Tuning an antibody against an AlpA family phage regulatory protein

The starting design is an antibody Fv whose heavy and light chain loops sit against the helices and loops of an AlpA family phage regulatory protein. Every structure and binding outcome here comes from computation, and none has been measured.

Target: MNRNYVINERERRAITGISRSTWHRWEKAGLVPRRIQLGPRRVAWYLADINDWLEERARDTDPLTT

Starting design: VH: QVHLVQSGAEVKKPGASVKVSCKASGYTFTRHYIHWVRQAPGQRLEWMGWIQPKSGDTRYSQKFQDRVTITRDTSASTAYMELSSLRSEDTAVYYCALGSSFLKRPGFYIWGQGTMVTVSS VL: DIVMTQSPDSLAVSLGERATINCKSSQNLLDSDIRKSMLAWYQQKPGQPPKLLFYWASTRQSGVPDRFSGSGSGTDFTLTISSLQAEDVAVYYCHQLYDQPSTFGGGTKVEIK

Backbone model:
Amino acid sequence: MNRNYVINERERRAITGISRSTWHRWEKAGLVPRRIQLGPRRVAWYLADINDWLEERARDTDPLTT
Amino acid sequence: QVHLVQSGAEVKKPGASVKVSCKASGYTFTRHYIHWVRQAPGQRLEWMGWIQPKSGDTRYSQKFQDRVTITRDTSASTAYMELSSLRSEDTAVYYCALGSSFLKRPGFYIWGQGTMVTVSS
Amino acid sequence: DIVMTQSPDSLAVSLGERATINCKSSQNLLDSDIRKSMLAWYQQKPGQPPKLLFYWASTRQSGVPDRFSGSGSGTDFTLTISSLQAEDVAVYYCHQLYDQPSTFGGGTKVEIK
């Protein structure tokens, strides 16, 4: 229920340290959580998705690596 | 052991549609994007699109945008690629493949066995 | 779209000799935030799907023999087989993952001379 907290572009960049243009390129490549469109010029991300992505990046091992 | 097992070869007439399945096993289906790539006989590989199985979100190559639909059934751990309005130049082997969603290994490191789709009258 | 150009289209190399495969991209593939080139190499044998050899241009995938090496950055990349074995006869593809759509090179067929 409360996993619907959203953040804007400035907040996403502050949390991840990744530039807007790089993050957009990674979204297109399927490498990061995608944006949600709140309005014509309003984009956001679920904070839970950003945190989940950061946690997986911090892992020492890739689950598919043998 | 991670496996992607695809449906069998198909022969189609021009104007028809084909739907290829890709059943995943050996990993958490919802954590990894599935990509679709095709290869016409003697030609280079060509990326068609991806699906994020958790959300069902997709992105398609502009070349295929108006004809391809990628879907999934999470309860069956299966992704699907449907290509409509088939032409003779769509004759190719169609692959599903895994790509990392976490920037740890950006290449496609597990591939299905491929599905030959032949389009002829 | 980023154009990937491989050379040569085919090459014949004696067993135990060096094979060199080149790949050039129309745009810089270096991702400035992770400082790695978004390029992969695949081996494809007849009737088989591609097999990943390298990602980030030079990082070896598990199970790839030491005789294979990947090098280069930016726009120019090289796959080298230091001592060609019979099982290395295949078509080799480079693949950029920098920007959508991701694109593949035209392939290089490696044969025994």

Binder residues carry H: for the heavy chain or L: for the light, while target residues have no prefix. Numbering runs sequentially along each chain.

The light chain covers the helix bearing T22, R25, W26 and K28. Heavy CDR2 meets K28 through G30 and R34, while heavy CDR3 reaches W53, E56, R57 and the tail around D62 and L64. Each trial is compared with the working design, the best so far.

Does K to H at heavy position 104 gain or lose affinity? This CDR3 lysine hydrogen bonds to the backbone of E56, R59 and T61 and rests against R57.

Result: Predicted affinity is lost, and the variant has no reliable pose. Shorter and mostly neutral, histidine probably cannot replace lysine's charged tip.

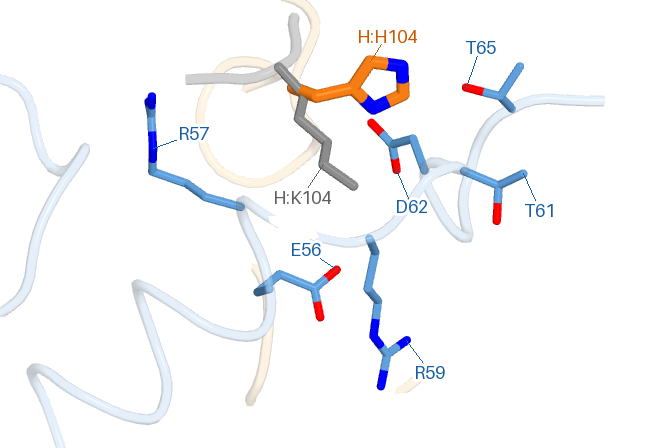
K to H at heavy position 104 near E56, R57, R59 and T61, with the old side chain gray, the new one orange and target residues blue. Each close-up shows one of several predicted models, with close polar atoms joined by dashes; the description keeps to bonds found in a majority of the models.

How does predicted affinity respond to Y to F at light position 98? This CDR3 tyrosine lies against R25.

Result: It holds steady, so tyrosine stays. L:F98 still touches R25 and hydrogen bonds to it through its own backbone, suggesting the hydroxyl is dispensable.

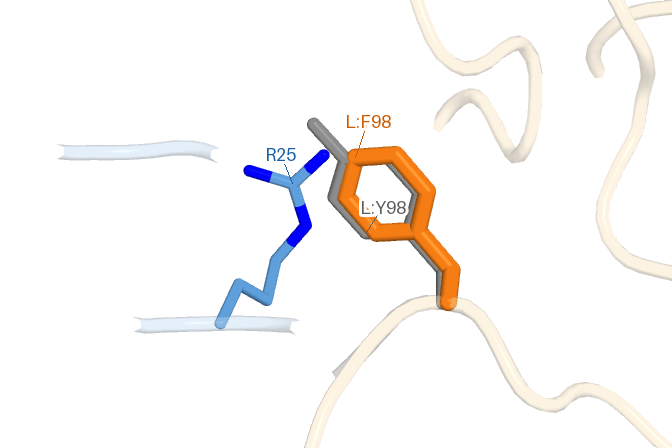
Y to F at light position 98, beside R25.

Does Y to R at heavy position 109 improve binding? H:Y109, in CDR3, contacts L64.

Result: No, the prediction is roughly neutral, and tyrosine remains. Arginine keeps the L64 contact and adds a salt bridge to D62, which may only compensate for the missing ring.

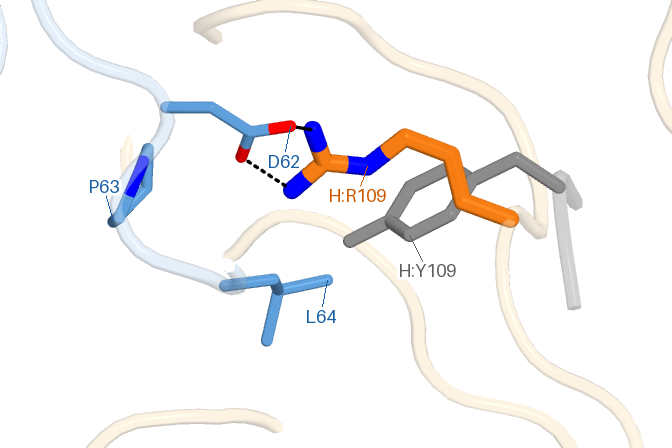
Y to R at heavy position 109, with D62, P63 and L64.

Is Y to P at heavy position 109 expected to enhance or reduce affinity? The change replaces the same ring against L64.

Result: It is expected to reduce it sharply, and no dependable pose emerges. Proline lacks the reach of tyrosine or arginine, and its rigid backbone may distort the loop's base.

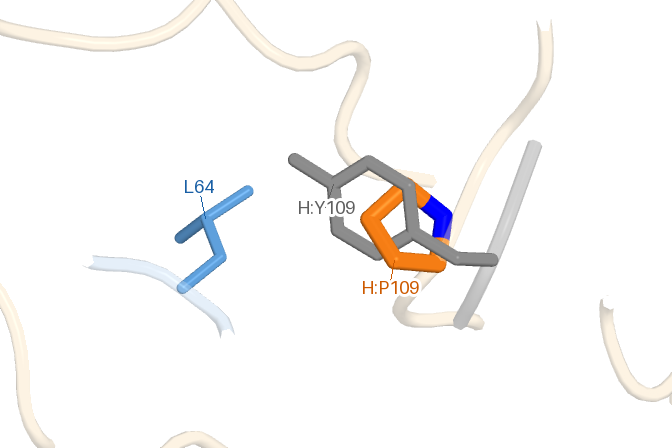
Y to P at heavy position 109, near L64.

How is binding affected by R to N at heavy position 59? This CDR2 arginine leans on K28.

Result: Positively, in the prediction, and the change joins the working design. H:N59 hydrogen bonds to the backbone of K28. Elsewhere, H:R31 pairs with D52 and H:L103 meets R57. A neutral amide plausibly suits this spot better than one positive charge beside another.

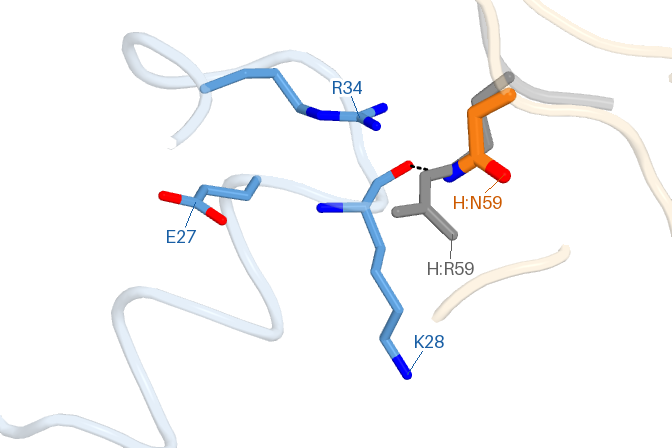
R to N at heavy position 59, with E27, K28 and R34.

What happens to affinity with F to W at heavy position 102? This CDR3 ring touches W53, E56 and P63, and its backbone bonds to R57.

Result: Predicted affinity falls. Tryptophan trades P63 for P33, while the H:R31 bridge to D52 and a backbone bond from H:L103 to R57 disappear. The larger ring may nudge the loop out of place.

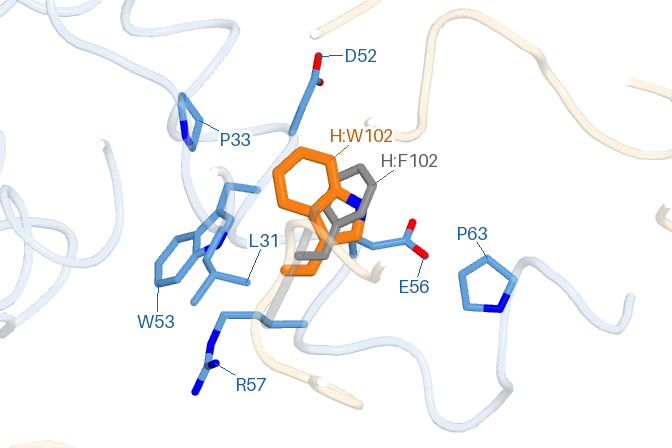
F to W at heavy position 102, among P33, W53, E56, R57 and P63.

Does R to N at heavy position 105 gain or lose affinity? This CDR3 arginine forms a salt bridge with D62.

Result: The model predicts a loss. Asparagine finds no lasting partner, and H:F102 and H:L103 lose their hold on R57. A long, positive side chain seems to help anchor the loop beside the acidic tail.

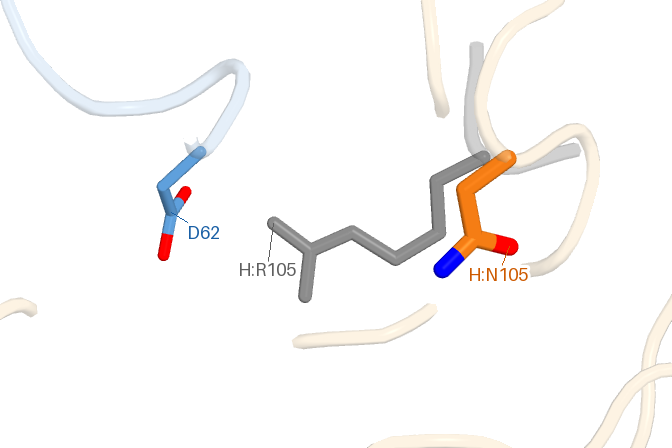
R to N at heavy position 105, near D62.

How does predicted affinity respond to Y to L at heavy position 33? This CDR1 tyrosine covers G30 and hydrogen bonds to the backbone of V32.

Result: It rises, and leucine is carried forward. H:L33 keeps the G30 contact and H:K104 gains a bond to the R57 backbone, but the V32 bond and salt bridges to D49 and D52 go. The contacts do not clearly explain the gain, though a smaller side chain may fit better against glycine.

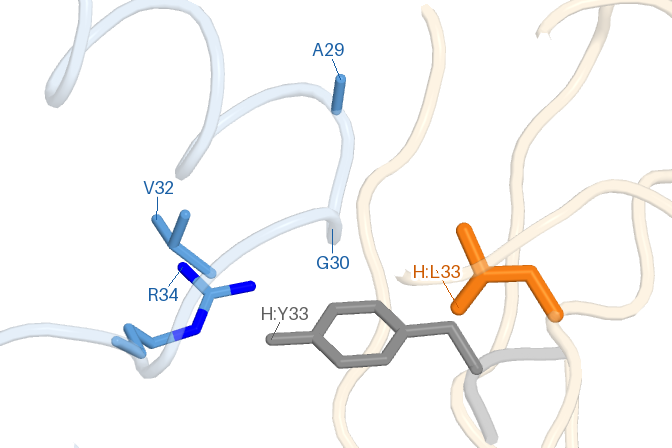
Y to L at heavy position 33, with A29, G30, V32 and R34.

Does R to F at heavy position 105, together with D to L at light position 33, improve binding? H:R105 bridges to D62 and touches T65. L:D33, in CDR1, lies against I18, T22 and W26 and hydrogen bonds to T22.

Result: No, predicted binding is worse. H:F105 makes no stable contact, L:L33 keeps I18 and W26 but loses T22, and H:K104 lets go of R57 and R59. Both changes remove polar interactions, so either could be responsible.

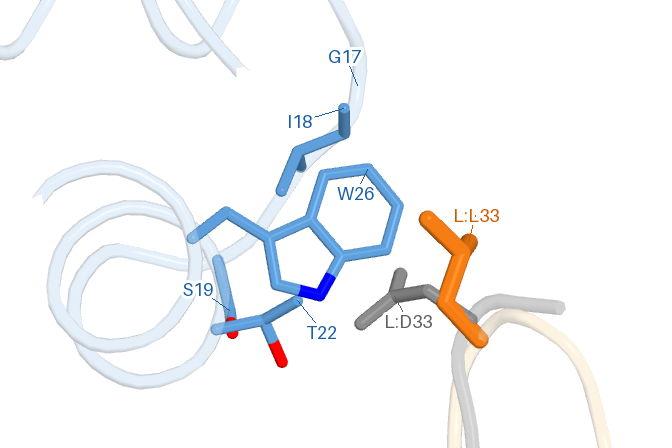
D to L at light position 33, with I18, T22 and W26.

Is S to D at heavy position 101 expected to enhance or reduce affinity? This CDR3 serine only grazes G30 and L31.

Result: It is expected to do neither, so serine stays. Aspartate just brushes L31, and L:D31 loses its packing against W26. The position is probably too loosely engaged for the new charge to matter.

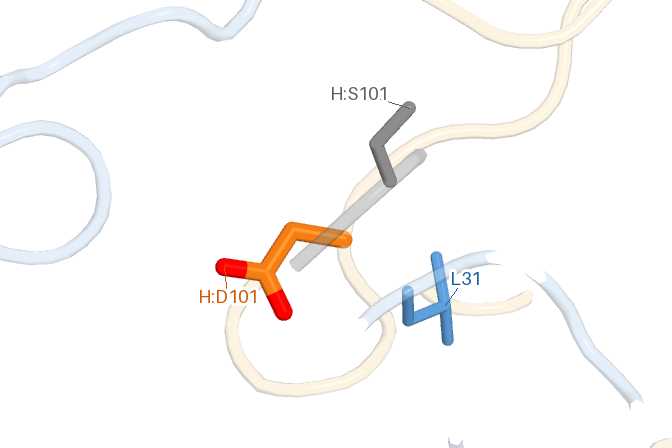
S to D at heavy position 101, near L31.

How is binding affected by R to K at heavy position 105? The arginine touches T65 and pairs with D62.

Result: Predicted binding improves, and lysine enters the working design. H:K105 bonds to the L64 backbone and still touches T65. D62 now engages H:H32 and H:R31, and H:R31 also pairs with D60 and no longer sits near the positive R59. Lysine may preserve a useful charge while letting the tail settle differently.

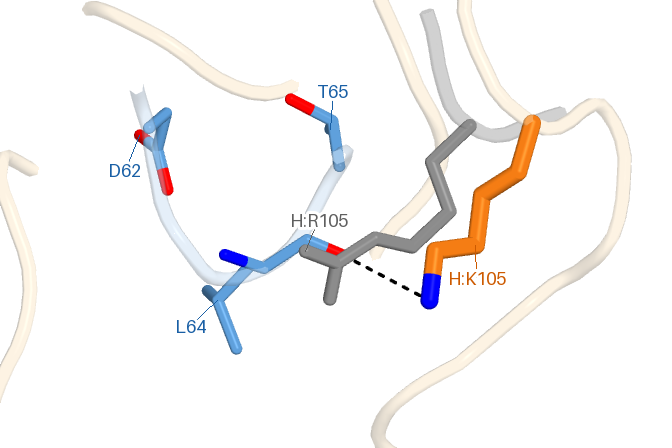
R to K at heavy position 105, with D62, L64 and T65.

What happens to affinity with L to Y at heavy position 33 plus Y to Q at light position 98? H:L33 rests on G30, while L:Y98 lies against R25 and hydrogen bonds to it.

Result: Predicted affinity falls steeply, leaving no trustworthy pose. Earlier designs docked with H:Y33, so suspicion falls on the lost ring beside R25, although neither change is isolated here.

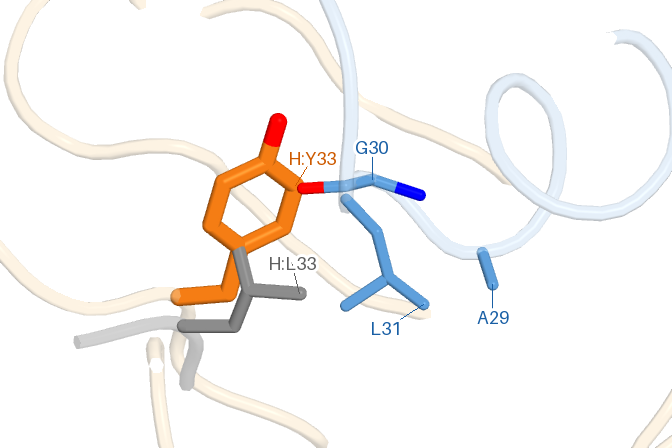
L to Y at heavy position 33, near A29, G30 and L31.

Does L to Y at heavy position 33 plus Y to D at light position 98 gain or lose affinity? Again, the old residues contact G30 and R25, respectively.

Result: It loses heavily in the prediction, and the pose is again uncertain. Aspartate could in principle pair with R25, but arginine also stacks well on aromatic rings, which may matter more here. The restored H:Y33 could share the blame.

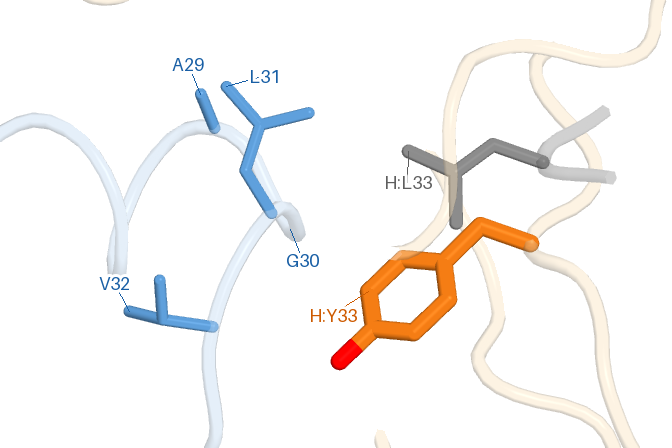
L to Y at heavy position 33, with A29 through V32.

How does predicted affinity respond to K to E at heavy position 104? The lysine now lies against D60 and T65.

Result: It falls. Glutamate forms a salt bridge with R57 and L:D33 bonds to S19, but H:Y27 leaves L64, H:R31 leaves D62 and H:W50 loses its packing on K28. As with histidine, removing the positive charge near the acidic tail seems to unsettle the wider interface.

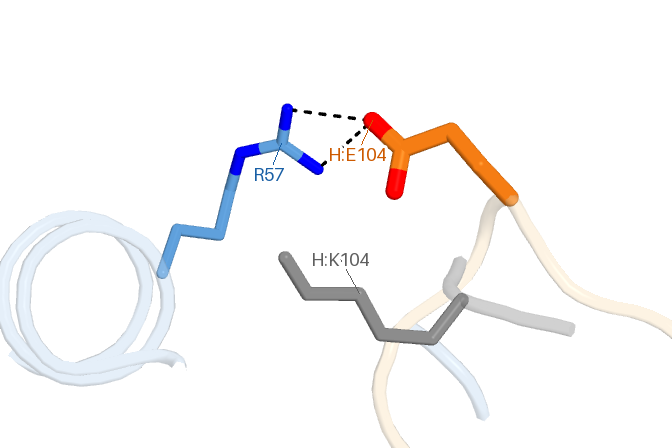
K to E at heavy position 104, beside R57.

Does S to K at heavy position 101, together with Q to F at light position 100, improve binding? H:S101 skims G30 and L31, and L:Q100, in CDR3, contacts K28 and A29.

Result: Yes, as modelled, and both changes are kept. L:F100 covers the same residues, while H:K101 only brushes G30, L31 and E56. H:K104 gains a salt bridge and a hydrogen bond to D60, as H:R31 loses its bridges and H:L103 leaves W53. The ring may suit the nonpolar parts of K28 and A29, but the credit cannot be divided.

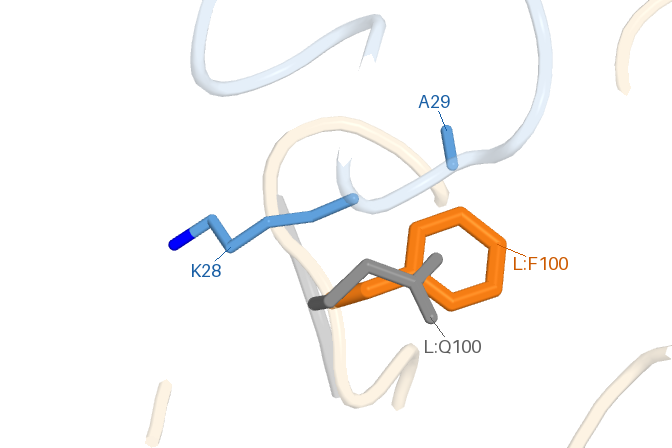
Q to F at light position 100, with K28 and A29.

What happens to affinity with R to K at heavy position 31? This CDR1 arginine now has only a glancing contact with D62.

Result: Predicted affinity holds steady, and arginine stays. Lysine is equally detached, which probably explains the tolerance, although H:K54 loses a salt bridge to E56.

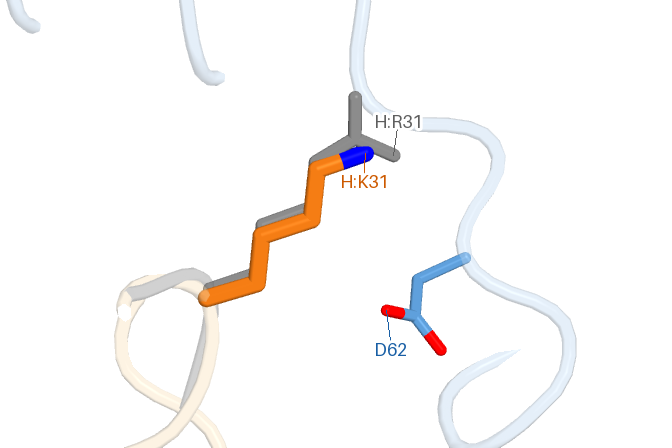
R to K at heavy position 31, near D62.

The best design overall carries H:L33, H:N59, H:K101, H:K105 and L:F100. It has a confident modelled interface and is predicted to bind far better than the start.

Final design: VH: QVHLVQSGAEVKKPGASVKVSCKASGYTFTRHLIHWVRQAPGQRLEWMGWIQPKSGDTNYSQKFQDRVTITRDTSASTAYMELSSLRSEDTAVYYCALGSKFLKKPGFYIWGQGTMVTVSS VL: DIVMTQSPDSLAVSLGERATINCKSSQNLLDSDIRKSMLAWYQQKPGQPPKLLFYWASTRQSGVPDRFSGSGSGTDFTLTISSLQAEDVAVYYCHQLYDFPSTFGGGTKVEIK

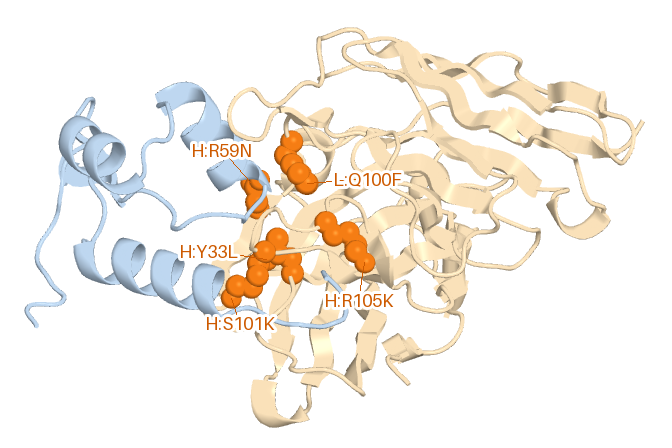
The final complex, with the target pale blue, the binder pale orange and side chains that differ from the start as orange spheres.

Around the target's R25 to G30, the predictions favor an aromatic ring at L:98, a neutral amide at H:59 and leucine over tyrosine at H:33. Phenylalanine at L:100 is supported only alongside H:K101. H:W50 on K28 through G30, H:L103 on W26 and L31, and the aspartates L:D31, L:D33, L:D99 and H:D57 also carry the modelled interface, though none was tested alone.

Toward W53 and the acidic tail, the predictions favor phenylalanine at H:102, lysines at H:104 and H:105, and a side chain at H:109 long enough to cover L64. They argue against enlarging H:102, removing the positive charge at H:104 or H:105, placing proline at H:109, and probably giving up the ring at L:98. A new salt bridge alone is no guarantee of better predicted binding.